The target is a transcriptional coactivator p15 (PC4) C-terminal domain-containing protein from Planctomycetia.

Target sequence: MTDKKKPIDTVRLPGGMKATTWFNTSEKGKTFTTTTITRTFKGKDGFKDSTSFSHDELLKVAKIAEQAYDRITDIKASEADKSNDSSED

Starting nanobody, numbered sequentially rather than by an antibody scheme: QVQLQESGGGLVQAGGSLRLSCVASGRSIRGYAVVWFRQAPGKERKFVAAIWREYPDYAESVKGRFTISRDNAKNTVHLQMNSLKPEDTAVYYCHSRDDKRGVDYWGKGTQVTVSS

Backbone model:
């Protein structure tokens, strides 16, 4: 059994397309995010993920990247708002 | 100004467990990444585990053995250390960075010693 790391965010578009964003840390302790873009399709042995896209899918790739960028930007901005809350004092 | 205070270190036999705590005062760390580092004598400080909001990350050497968590009500981050090895012997530091203000906060460290 494999325990998978929980993603920060997943954006989805029709056709099985998703952008999944993860929290990461470098060996020196610097924190950052990464995003993977995949398409899930039904193969003979069940559902599979691919990083290959038909030319008809390329505009969806552009759209989902833009959506993921905006979502991650908003998520990071909400972190700043929480750090300014001084009501506990 | 934020102050970080580690606790929970000590001497433990190999295979044992310890639970470290990093308590923050002065300001909430709720929205900040909190990173545990460790430093063995004569070695550079190394990343152990980090948590941002509810999302943890781990150095490969501790995956499956250590669990990081946070308690926002108590302004505290915990590091549960199981299946300890002599190689885990180090001073453990918690760290947080306020990127908006460009300030780093470090605790004074807590010693963990794992004997065989």
């Amino acid at each position: 059994m494999t325990d998978k790391k929980k993603p920060i965010d997943t954006v989805r578009l029709p056709g099985g397309m998703k952008a999944t964003t993860w929290f990461n840390t470098s060996e020196k302790g610097k924190t950052f995010t990464t995003t993977t873009i995949t398409r899930t399709f039904k193969g003979k042995d069940g559902f599979k993920d691919s990083t290959s896209f038909s030319h008809d899918e390329l505009l969806k790739v552009a759209k989902i990247a833009e959506q993921a960028y905006d979502r991650i930007t908003d998520i990071k901005a909400s972190e700043a708002d929480k750090s300014n809350d001084s009501s506990e004092d | 100004q934020v102050q970080l205070q580690e606790s929970g270190g000590g001497l433990v036999q190999a295979g044992g467990s310890l639970r470290l705590s990093c308590v923050a005062s002065g300001r909430s760390i709720r929205g900040y990444a909190v990173v545990w580092f460790r430093q063995a004598p004569g070695k550079e400080r190394k990343f152990v585990a980090a948590i941002w909001r509810e999302y943890p990350d781990y150095a490969e050497s501790v995956k499956g053995r250590f669990t990081i968590s946070r308690d926002n009500a108590k302004n505290t981050v915990h590091l549960q250390m199981n299946s300890l090895k002599p190689e885990d012997t180090a001073v453990y530091y918690c760290h947080s960075r306020d990127d908006k203000r460009g300030v780093d906060y470090w605790g004074k460290g807590t010693q963990v010693t794992v004997s065989s």

All structures and outcomes here are computed predictions, and none has been measured in an experiment.

## Variant 1: Y32M

The binder's Tyr32, in CDR1, rests against the target's Ser83. Put simply, Y32M is predicted to make the binder stick more tightly, and this variant becomes the reference. Met32 touches the same serine, so the contacts do not explain the gain.

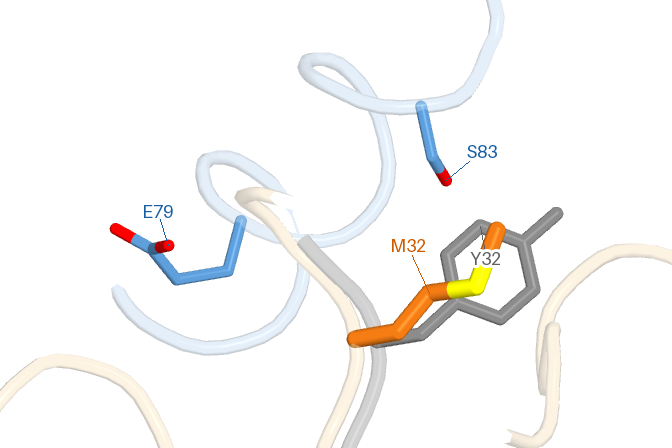
Y32M beside target Glu79 and Ser83, with the old side chain gray, the new one orange and target residues blue. Here and below, any dashes link polar atoms that lie close in one sampled model; a bond that most other predictions lack is treated as absent in the text.

## Variant 2: Y55M

In CDR2, Tyr55 lies against the target's Lys6, Pro7, Ile8 and Phe23 and hydrogen-bonds to the Ile8 backbone. Predicted affinity with Y55M is essentially unaltered, so the reference stays. Met55 gives up Pro7 and the hydrogen bond. New contacts elsewhere may compensate, including a backbone hydrogen bond from binder Gly31 to target Ser83.

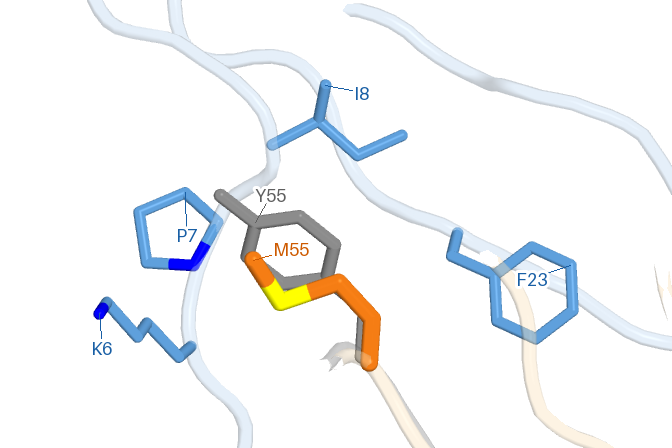
Y55M with target Lys6, Pro7, Ile8 and Phe23.

## Variant 3: R30N/I51V

The binder's Arg30 touches the target's similarly charged Lys82, while its Ile51 only grazes target Phe23. R30N/I51V leaves predicted affinity about as it is and is not kept. Asn30 retains the contact without the charge, and Val51 remains peripheral. The repulsion apparently costs little.

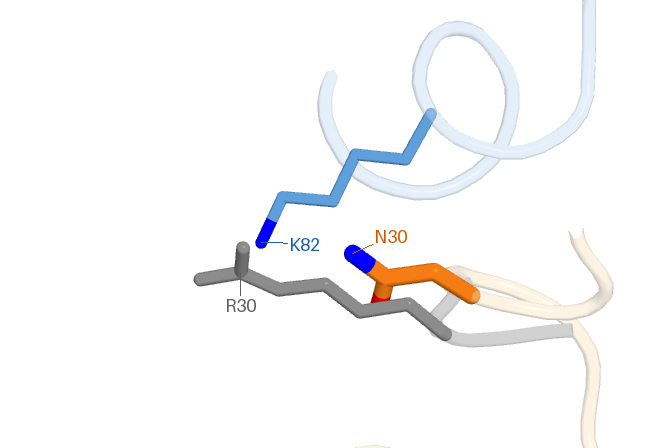
R30N beside target Lys82.

## Variant 4: Y55V/K100R

Binder Tyr55 covers the target's Lys6 to Ile8 and Phe23. In CDR3, Lys100 forms a salt bridge with target Asp81 and touches Asn84. Y55V/K100R is expected to make the binder hold more tightly and becomes the reference.

Val55 keeps the Lys6, Ile8 and Phe23 contacts, while Arg100 keeps the salt bridge and trades Asn84 for Ala80. As with Y55M, binder Gly31 gains a hydrogen bond to target Ser83, and binder Trp52 and Arg53 reach target Lys76 and Ile75, respectively. A closer fit along this helix may help, but neither mutation can be credited alone.

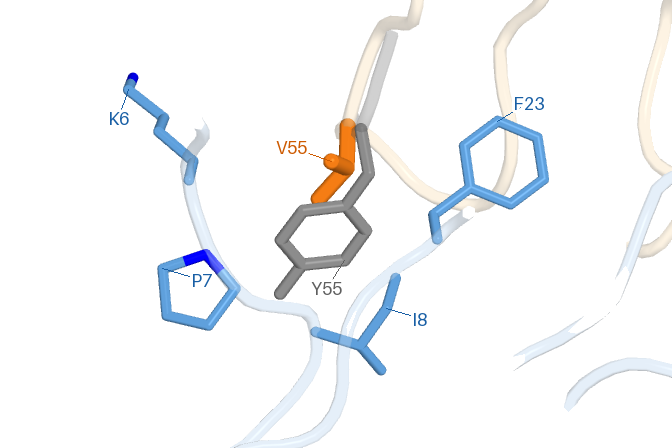
Y55V with target Lys6, Pro7, Ile8 and Phe23.

## Variant 5: A50S

The binder's Ala50, in CDR2, sits against target Phe23. With A50S, computed affinity is effectively unaltered, and the reference stands. Ser50 keeps that contact and adds a hydrogen bond to target Thr25, which may only repay the cost of taking a hydroxyl out of water.

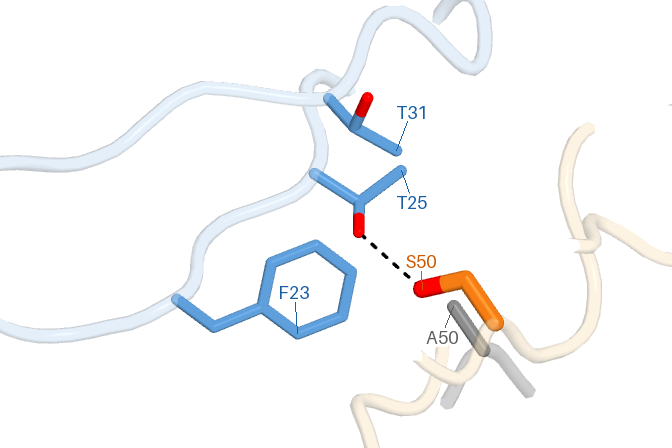
A50S with target Phe23, Thr25 and Thr31.

## Variant 6: I51M/R53K

Binder Ile51 brushes target Phe23. Binder Arg53 lies across the target's Ile8, Ile75 and Glu79, forming a salt bridge with the last. I51M/R53K greatly weakens predicted affinity and is dropped. The complex can no longer be modelled reliably, so no contacts explain the loss. Keeping a positive charge at 53 is not enough to protect this pair.

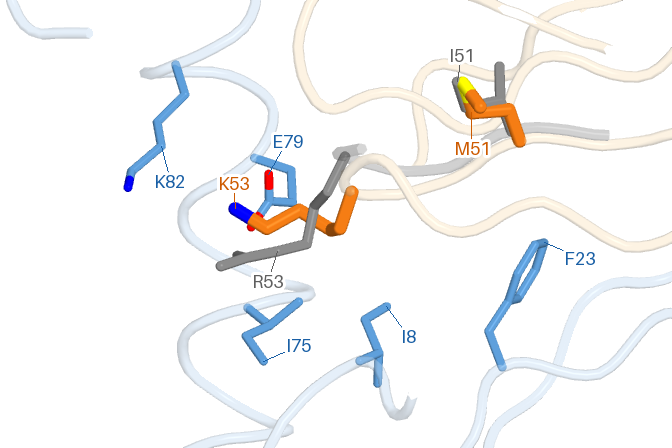
I51M/R53K near target Ile8, Phe23, Ile75 and Glu79.

## Variant 7: I29N/R53H

Binder Ile29 makes slight contact with target Ser83, and Arg53 spans the target's Ile8, Ile75 and Glu79. I29N/R53H is predicted to make the binder stick far less tightly and is discarded. Asn29 has no stable partner, and His53 reaches only Ile75. The binder shifts, losing hydrogen bonds from its Arg27 and Ser28 to target Ser83. Either a reshaped CDR1 or reduced packing at 53 could be responsible.

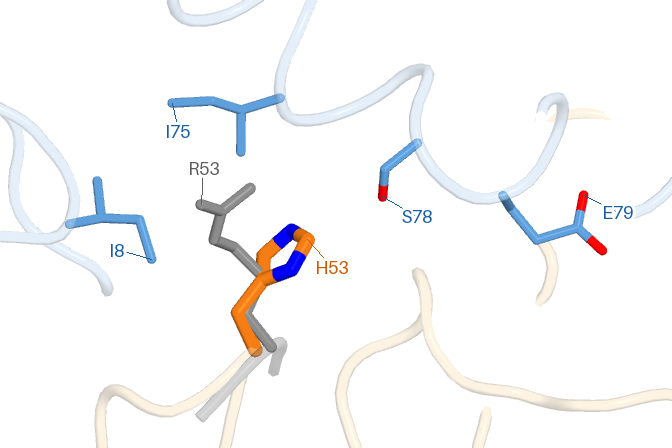
R53H with target Ile8, Ile75, Ser78 and Glu79.

## Variant 8: R27N/A33T

In CDR1, Arg27 hydrogen-bonds to the backbone of target Ser83, and Ala33 touches target Thr31. Predicted affinity for R27N/A33T is severely compromised, so the reference is retained. The shorter Asn27 hardly reaches Ser83, and binder Ser28 also loses its bond there. Thr33 adds contact with target Phe23, but the loop is probably less well anchored overall.

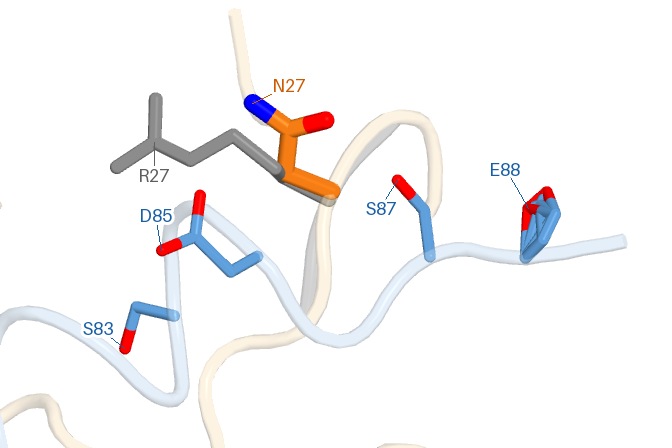
R27N with target Ser83, Asp85, Ser87 and Glu88.

## Variant 9: G31K

Binder Gly31 hydrogen-bonds through its backbone to target Ser83. G31K sharply weakens predicted affinity and is not kept. No dependable binding geometry emerges. Glycine needs little room and allows unusual backbone angles, and the loop may rely on either property.

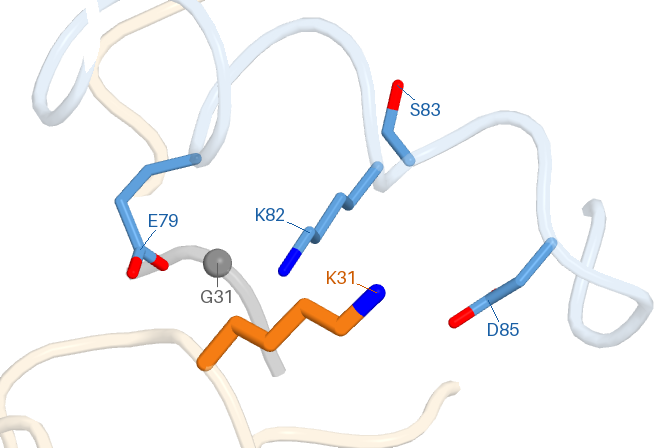
G31K near target Glu79, Lys82, Ser83 and Asp85.

## Variant 10: R53F/D57N

Binder Arg53 pairs with target Glu79 beside Ile8 and Ile75. Binder Asp57 forms a salt bridge with target Lys5, touches Phe23 and hydrogen-bonds to Thr25. R53F/D57N is expected to loosen binding greatly and is set aside.

Phe53 keeps both isoleucines but loses Glu79 entirely. Asn57 loses Lys5 and the Thr25 backbone bond while gaining one to the Phe23 backbone. CDR1 also sheds contacts with target Lys82 and Ser83, suggesting that changes in CDR2 can unseat the neighboring loop.

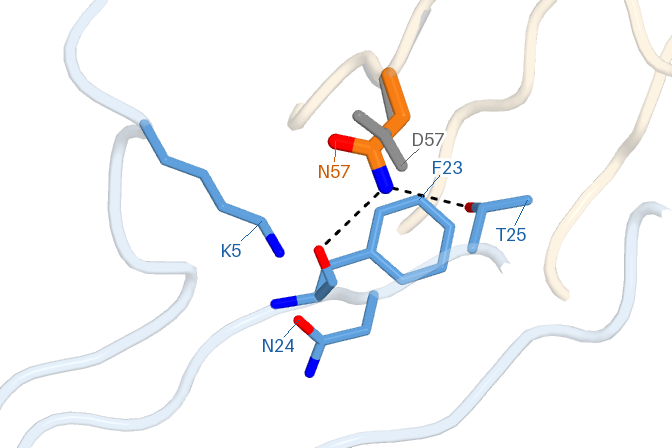
D57N with target Lys5, Phe23, Asn24 and Thr25.

## Variant 11: G31H/R53L/R101K

The binder's Gly31 bonds to target Ser83, its Arg53 covers Ile8, Ile75 and Glu79, and its Arg101 hydrogen-bonds to Asn84. Modelled affinity for G31H/R53L/R101K is compromised, and the reference holds. His31 meets Glu79 instead of Ser83, Leu53 retains only Ile75, and Lys101 finds no lasting partner. Each gives something up, so the cause cannot be assigned to one.

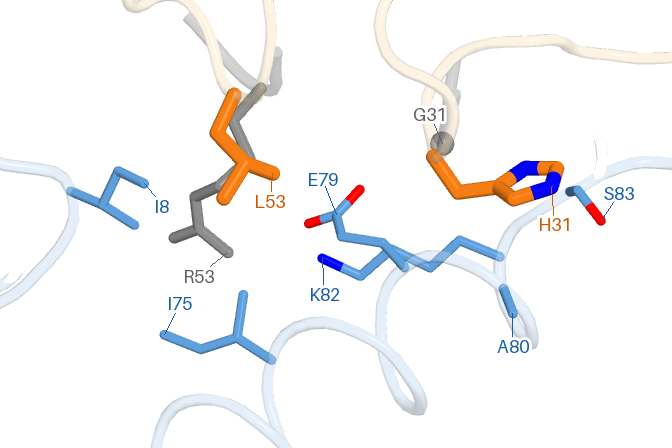
G31H and R53L with target Ile8, Ile75, Glu79 and Ser83.

## Variant 12: A50S/R53M/D57N

Binder Ala50 touches target Phe23, Arg53 pairs with target Glu79, and Asp57 engages target Lys5, Phe23 and Thr25. A50S/R53M/D57N improves predicted affinity and becomes the reference.

Ser50 hydrogen-bonds to Thr25. Met53 preserves packing against the target's Ile8, Ile75 and Glu79 without a salt bridge. Asn57, whose amide both donates and accepts hydrogen bonds, engages the backbones of Phe23 and Thr25 as well as the Thr25 side chain. A50S alone was neutral and D57N appeared in a much poorer variant, so the benefit may depend on the combination.

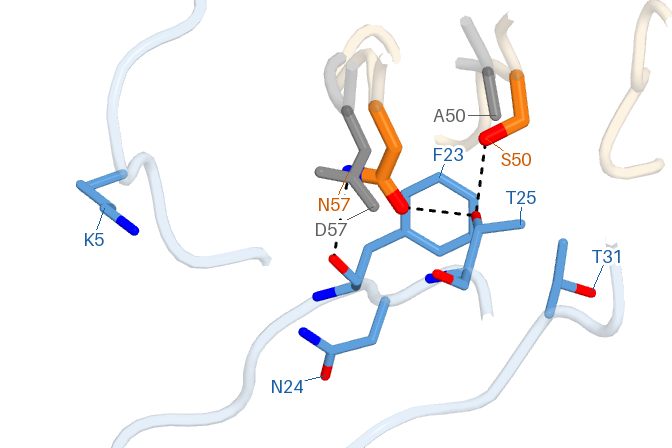
A50S and D57N with target Lys5, Phe23, Asn24 and Thr25.

## Variant 13: G31I

Binder Gly31 still bonds through its backbone to target Ser83. Put simply, G31I is predicted to make the binder stick much less tightly, and it is dropped. Ile31 lies against target Glu79, while binder Ser28, Arg30 and Met32 lose their hold on target Lys82 and Ser83. The added bulk probably displaces the loop.

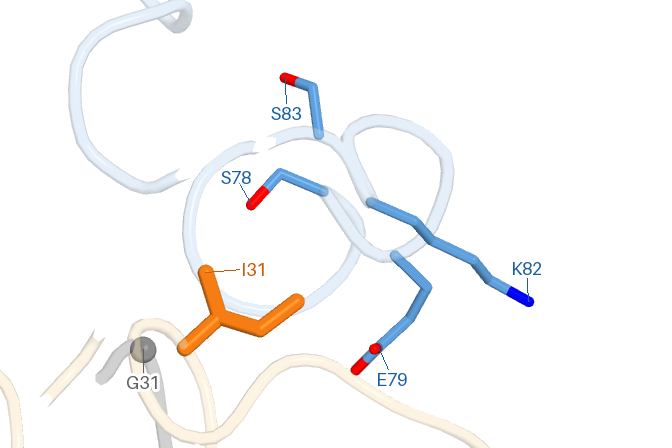
G31I with target Ser78, Glu79, Lys82 and Ser83.

## Variant 14: G31E

Here the same binder glycine, bonded to target Ser83, becomes an acidic residue. Computed affinity for G31E is badly compromised, leaving the reference in place. Glu31 forms a salt bridge with target Lys82 and touches Glu79, yet the same CDR1 contacts disappear as with isoleucine. A favorable charge pair apparently cannot make up for disturbing the loop.

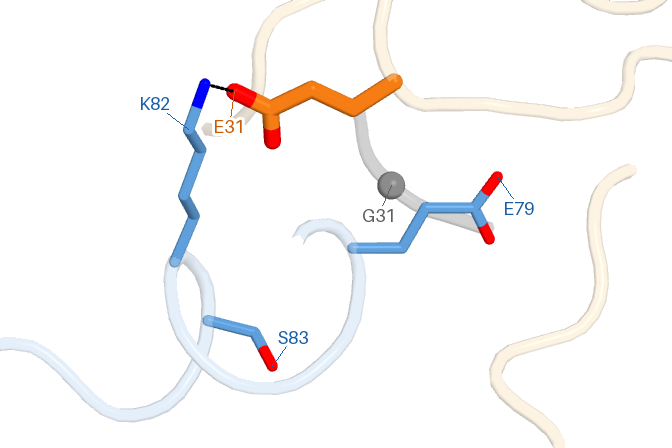
G31E with target Glu79, Lys82 and Ser83.

## Variant 15: M32Y/V55Y

Binder Met32 touches target Ser83, and Val55 touches target Ile8 and Phe23. Restoring both tyrosines with M32Y/V55Y leaves predicted affinity roughly as it is, and the reference stays. Tyr32 keeps Ser83 and Tyr55 adds target Lys6, although binder Met53 loses both target isoleucines. The earlier advantage of Met32 may depend on its surroundings, or the two reversions may offset each other.

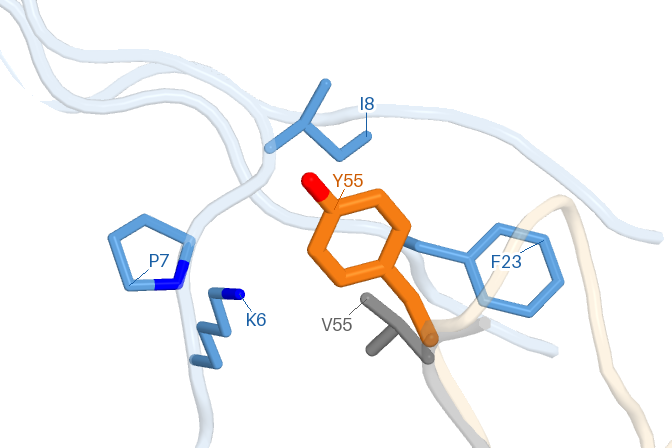
V55Y with target Lys6, Pro7, Ile8 and Phe23.

## Variant 16: G31L/M32F/R100Q

Binder Gly31 and Met32 both meet target Ser83. Binder Arg100 touches target Ala80, hydrogen-bonds to the Ala77 backbone and pairs with Asp81. G31L/M32F/R100Q is expected to bind far less tightly and is discarded. Leu31 meets target Glu79, Phe32 scarcely reaches Ser83, and Gln100 touches both alanines without either polar bond. Replacing the glycine could be enough to explain this, although losing the charge may contribute.

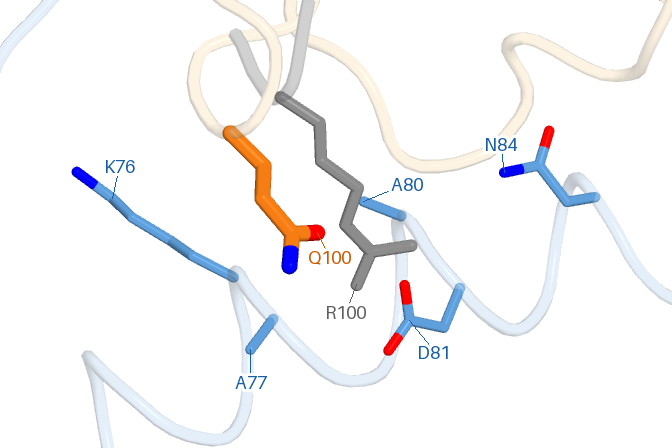
R100Q with target Ala77, Ala80 and Asp81.

## Variant 17: S50Y/N57M/R100V

Binder Ser50 and Asn57 both hydrogen-bond to target Thr25, while Arg100 pairs with target Asp81. Predicted affinity for S50Y/N57M/R100V is severely compromised, and it is not kept. The binder cannot be placed with confidence. Tyrosine may crowd the target strand, and methionine and valine cannot supply the former polar bonds, but these effects cannot be separated.

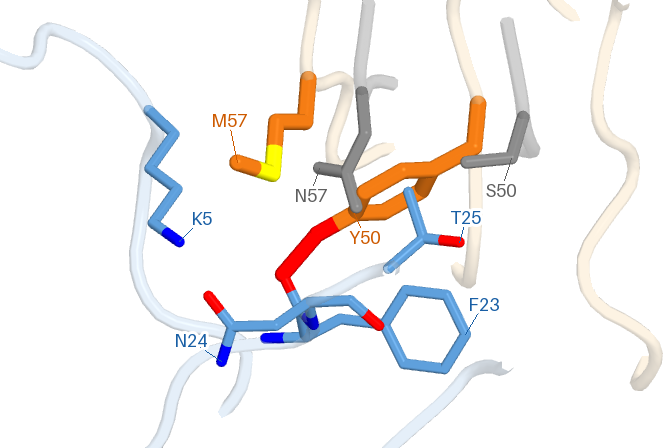
S50Y and N57M near target Phe23, Asn24 and Thr25.

## Variant 18: R100K

Binder Arg100 contacts the target's Ala77, Ala80 and Asp81. R100K leaves predicted affinity about as it is, so arginine stays. Lys100 retains only the Asp81 salt bridge, which suggests that arginine's additional contacts add little here.

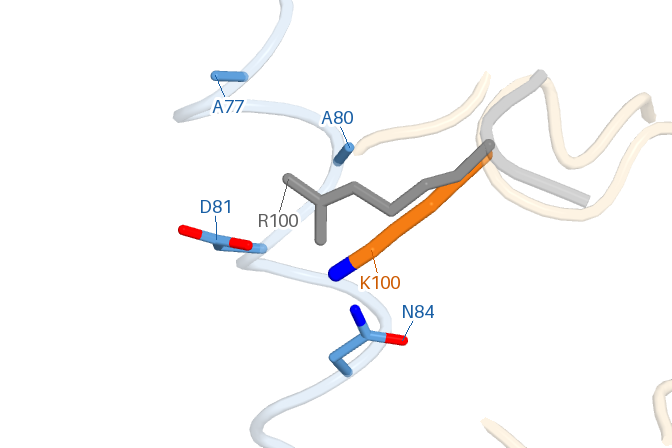
R100K with target Ala77, Ala80, Asp81 and Asn84.

## Variant 19: G31E/M53R

Binder Gly31 bonds to target Ser83, and Met53 lies across the target's Ile8, Ile75 and Glu79. G31E/M53R is predicted to make the binder stick far less tightly and is dropped. No reliable complex is obtained. G31E was already very damaging alone, so this says little about arginine at 53.

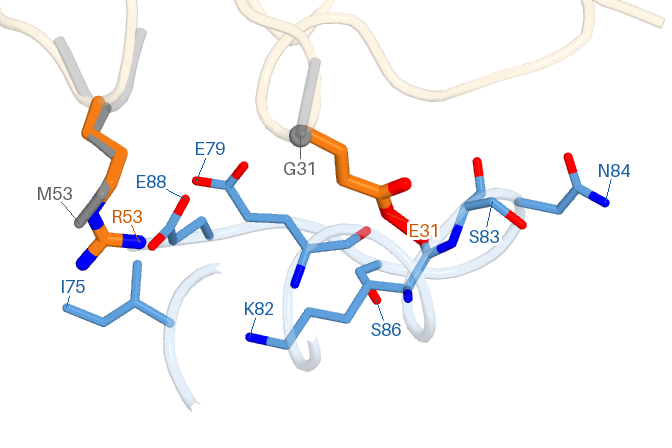
G31E/M53R near target Ile75, Glu79, Lys82 and Ser83.

## What the target wants

The best design is variant 12, which carries Y32M/A50S/R53M/Y55V/D57N/K100R relative to the start. Its predicted binding is far better than the starting nanobody's, and its interface is modelled with confidence.

Final sequence: QVQLQESGGGLVQAGGSLRLSCVASGRSIRGMAVVWFRQAPGKERKFVASIWMEVPNYAESVKGRFTISRDNAKNTVHLQMNSLKPEDTAVYYCHSRDDRRGVDYWGKGTQVTVSS

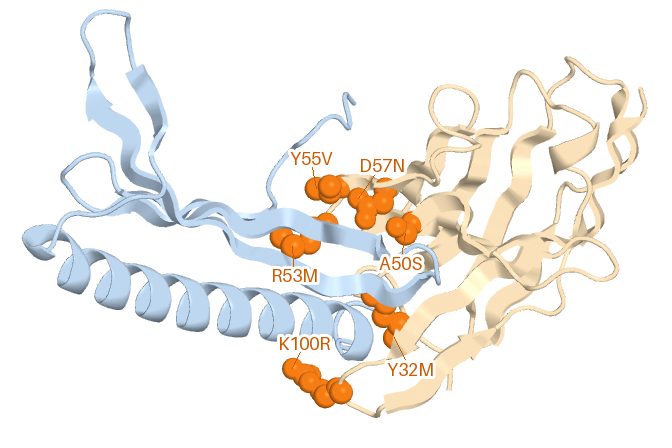
The final complex, with the target pale blue, the binder pale orange and side chains that differ from the start as orange spheres.

The predictions favor nonpolar CDR2 packing around the target's Ile8, Phe23 and Ile75. Binder Trp52, never varied, is central to this patch. Position 55 accepts valine, methionine or tyrosine. Position 53 appears to suit a long, flexible residue that also reaches target Glu79, as methionine and arginine do. Variants with lysine, histidine, phenylalanine or leucine there fare worse, though all carry other mutations.

Along the target strand at Phe23 to Thr25, the predictions favor a small residue at binder position 50 and a hydrogen-bonding one at 57, with serine and asparagine in the best combination. The framework's Phe37 and Phe47, also untested, rest on target Gly29. Position 100 appears best served by arginine or lysine facing target Asp81.

The clearest predicted preference is for glycine at binder position 31, with the CDR1 backbone bonded to target Ser83 and methionine or tyrosine at 32. Avoid adding a side chain at 31, even one that offers a new salt bridge, and be wary of changes that pull this loop away from the target's Lys82 and Ser83.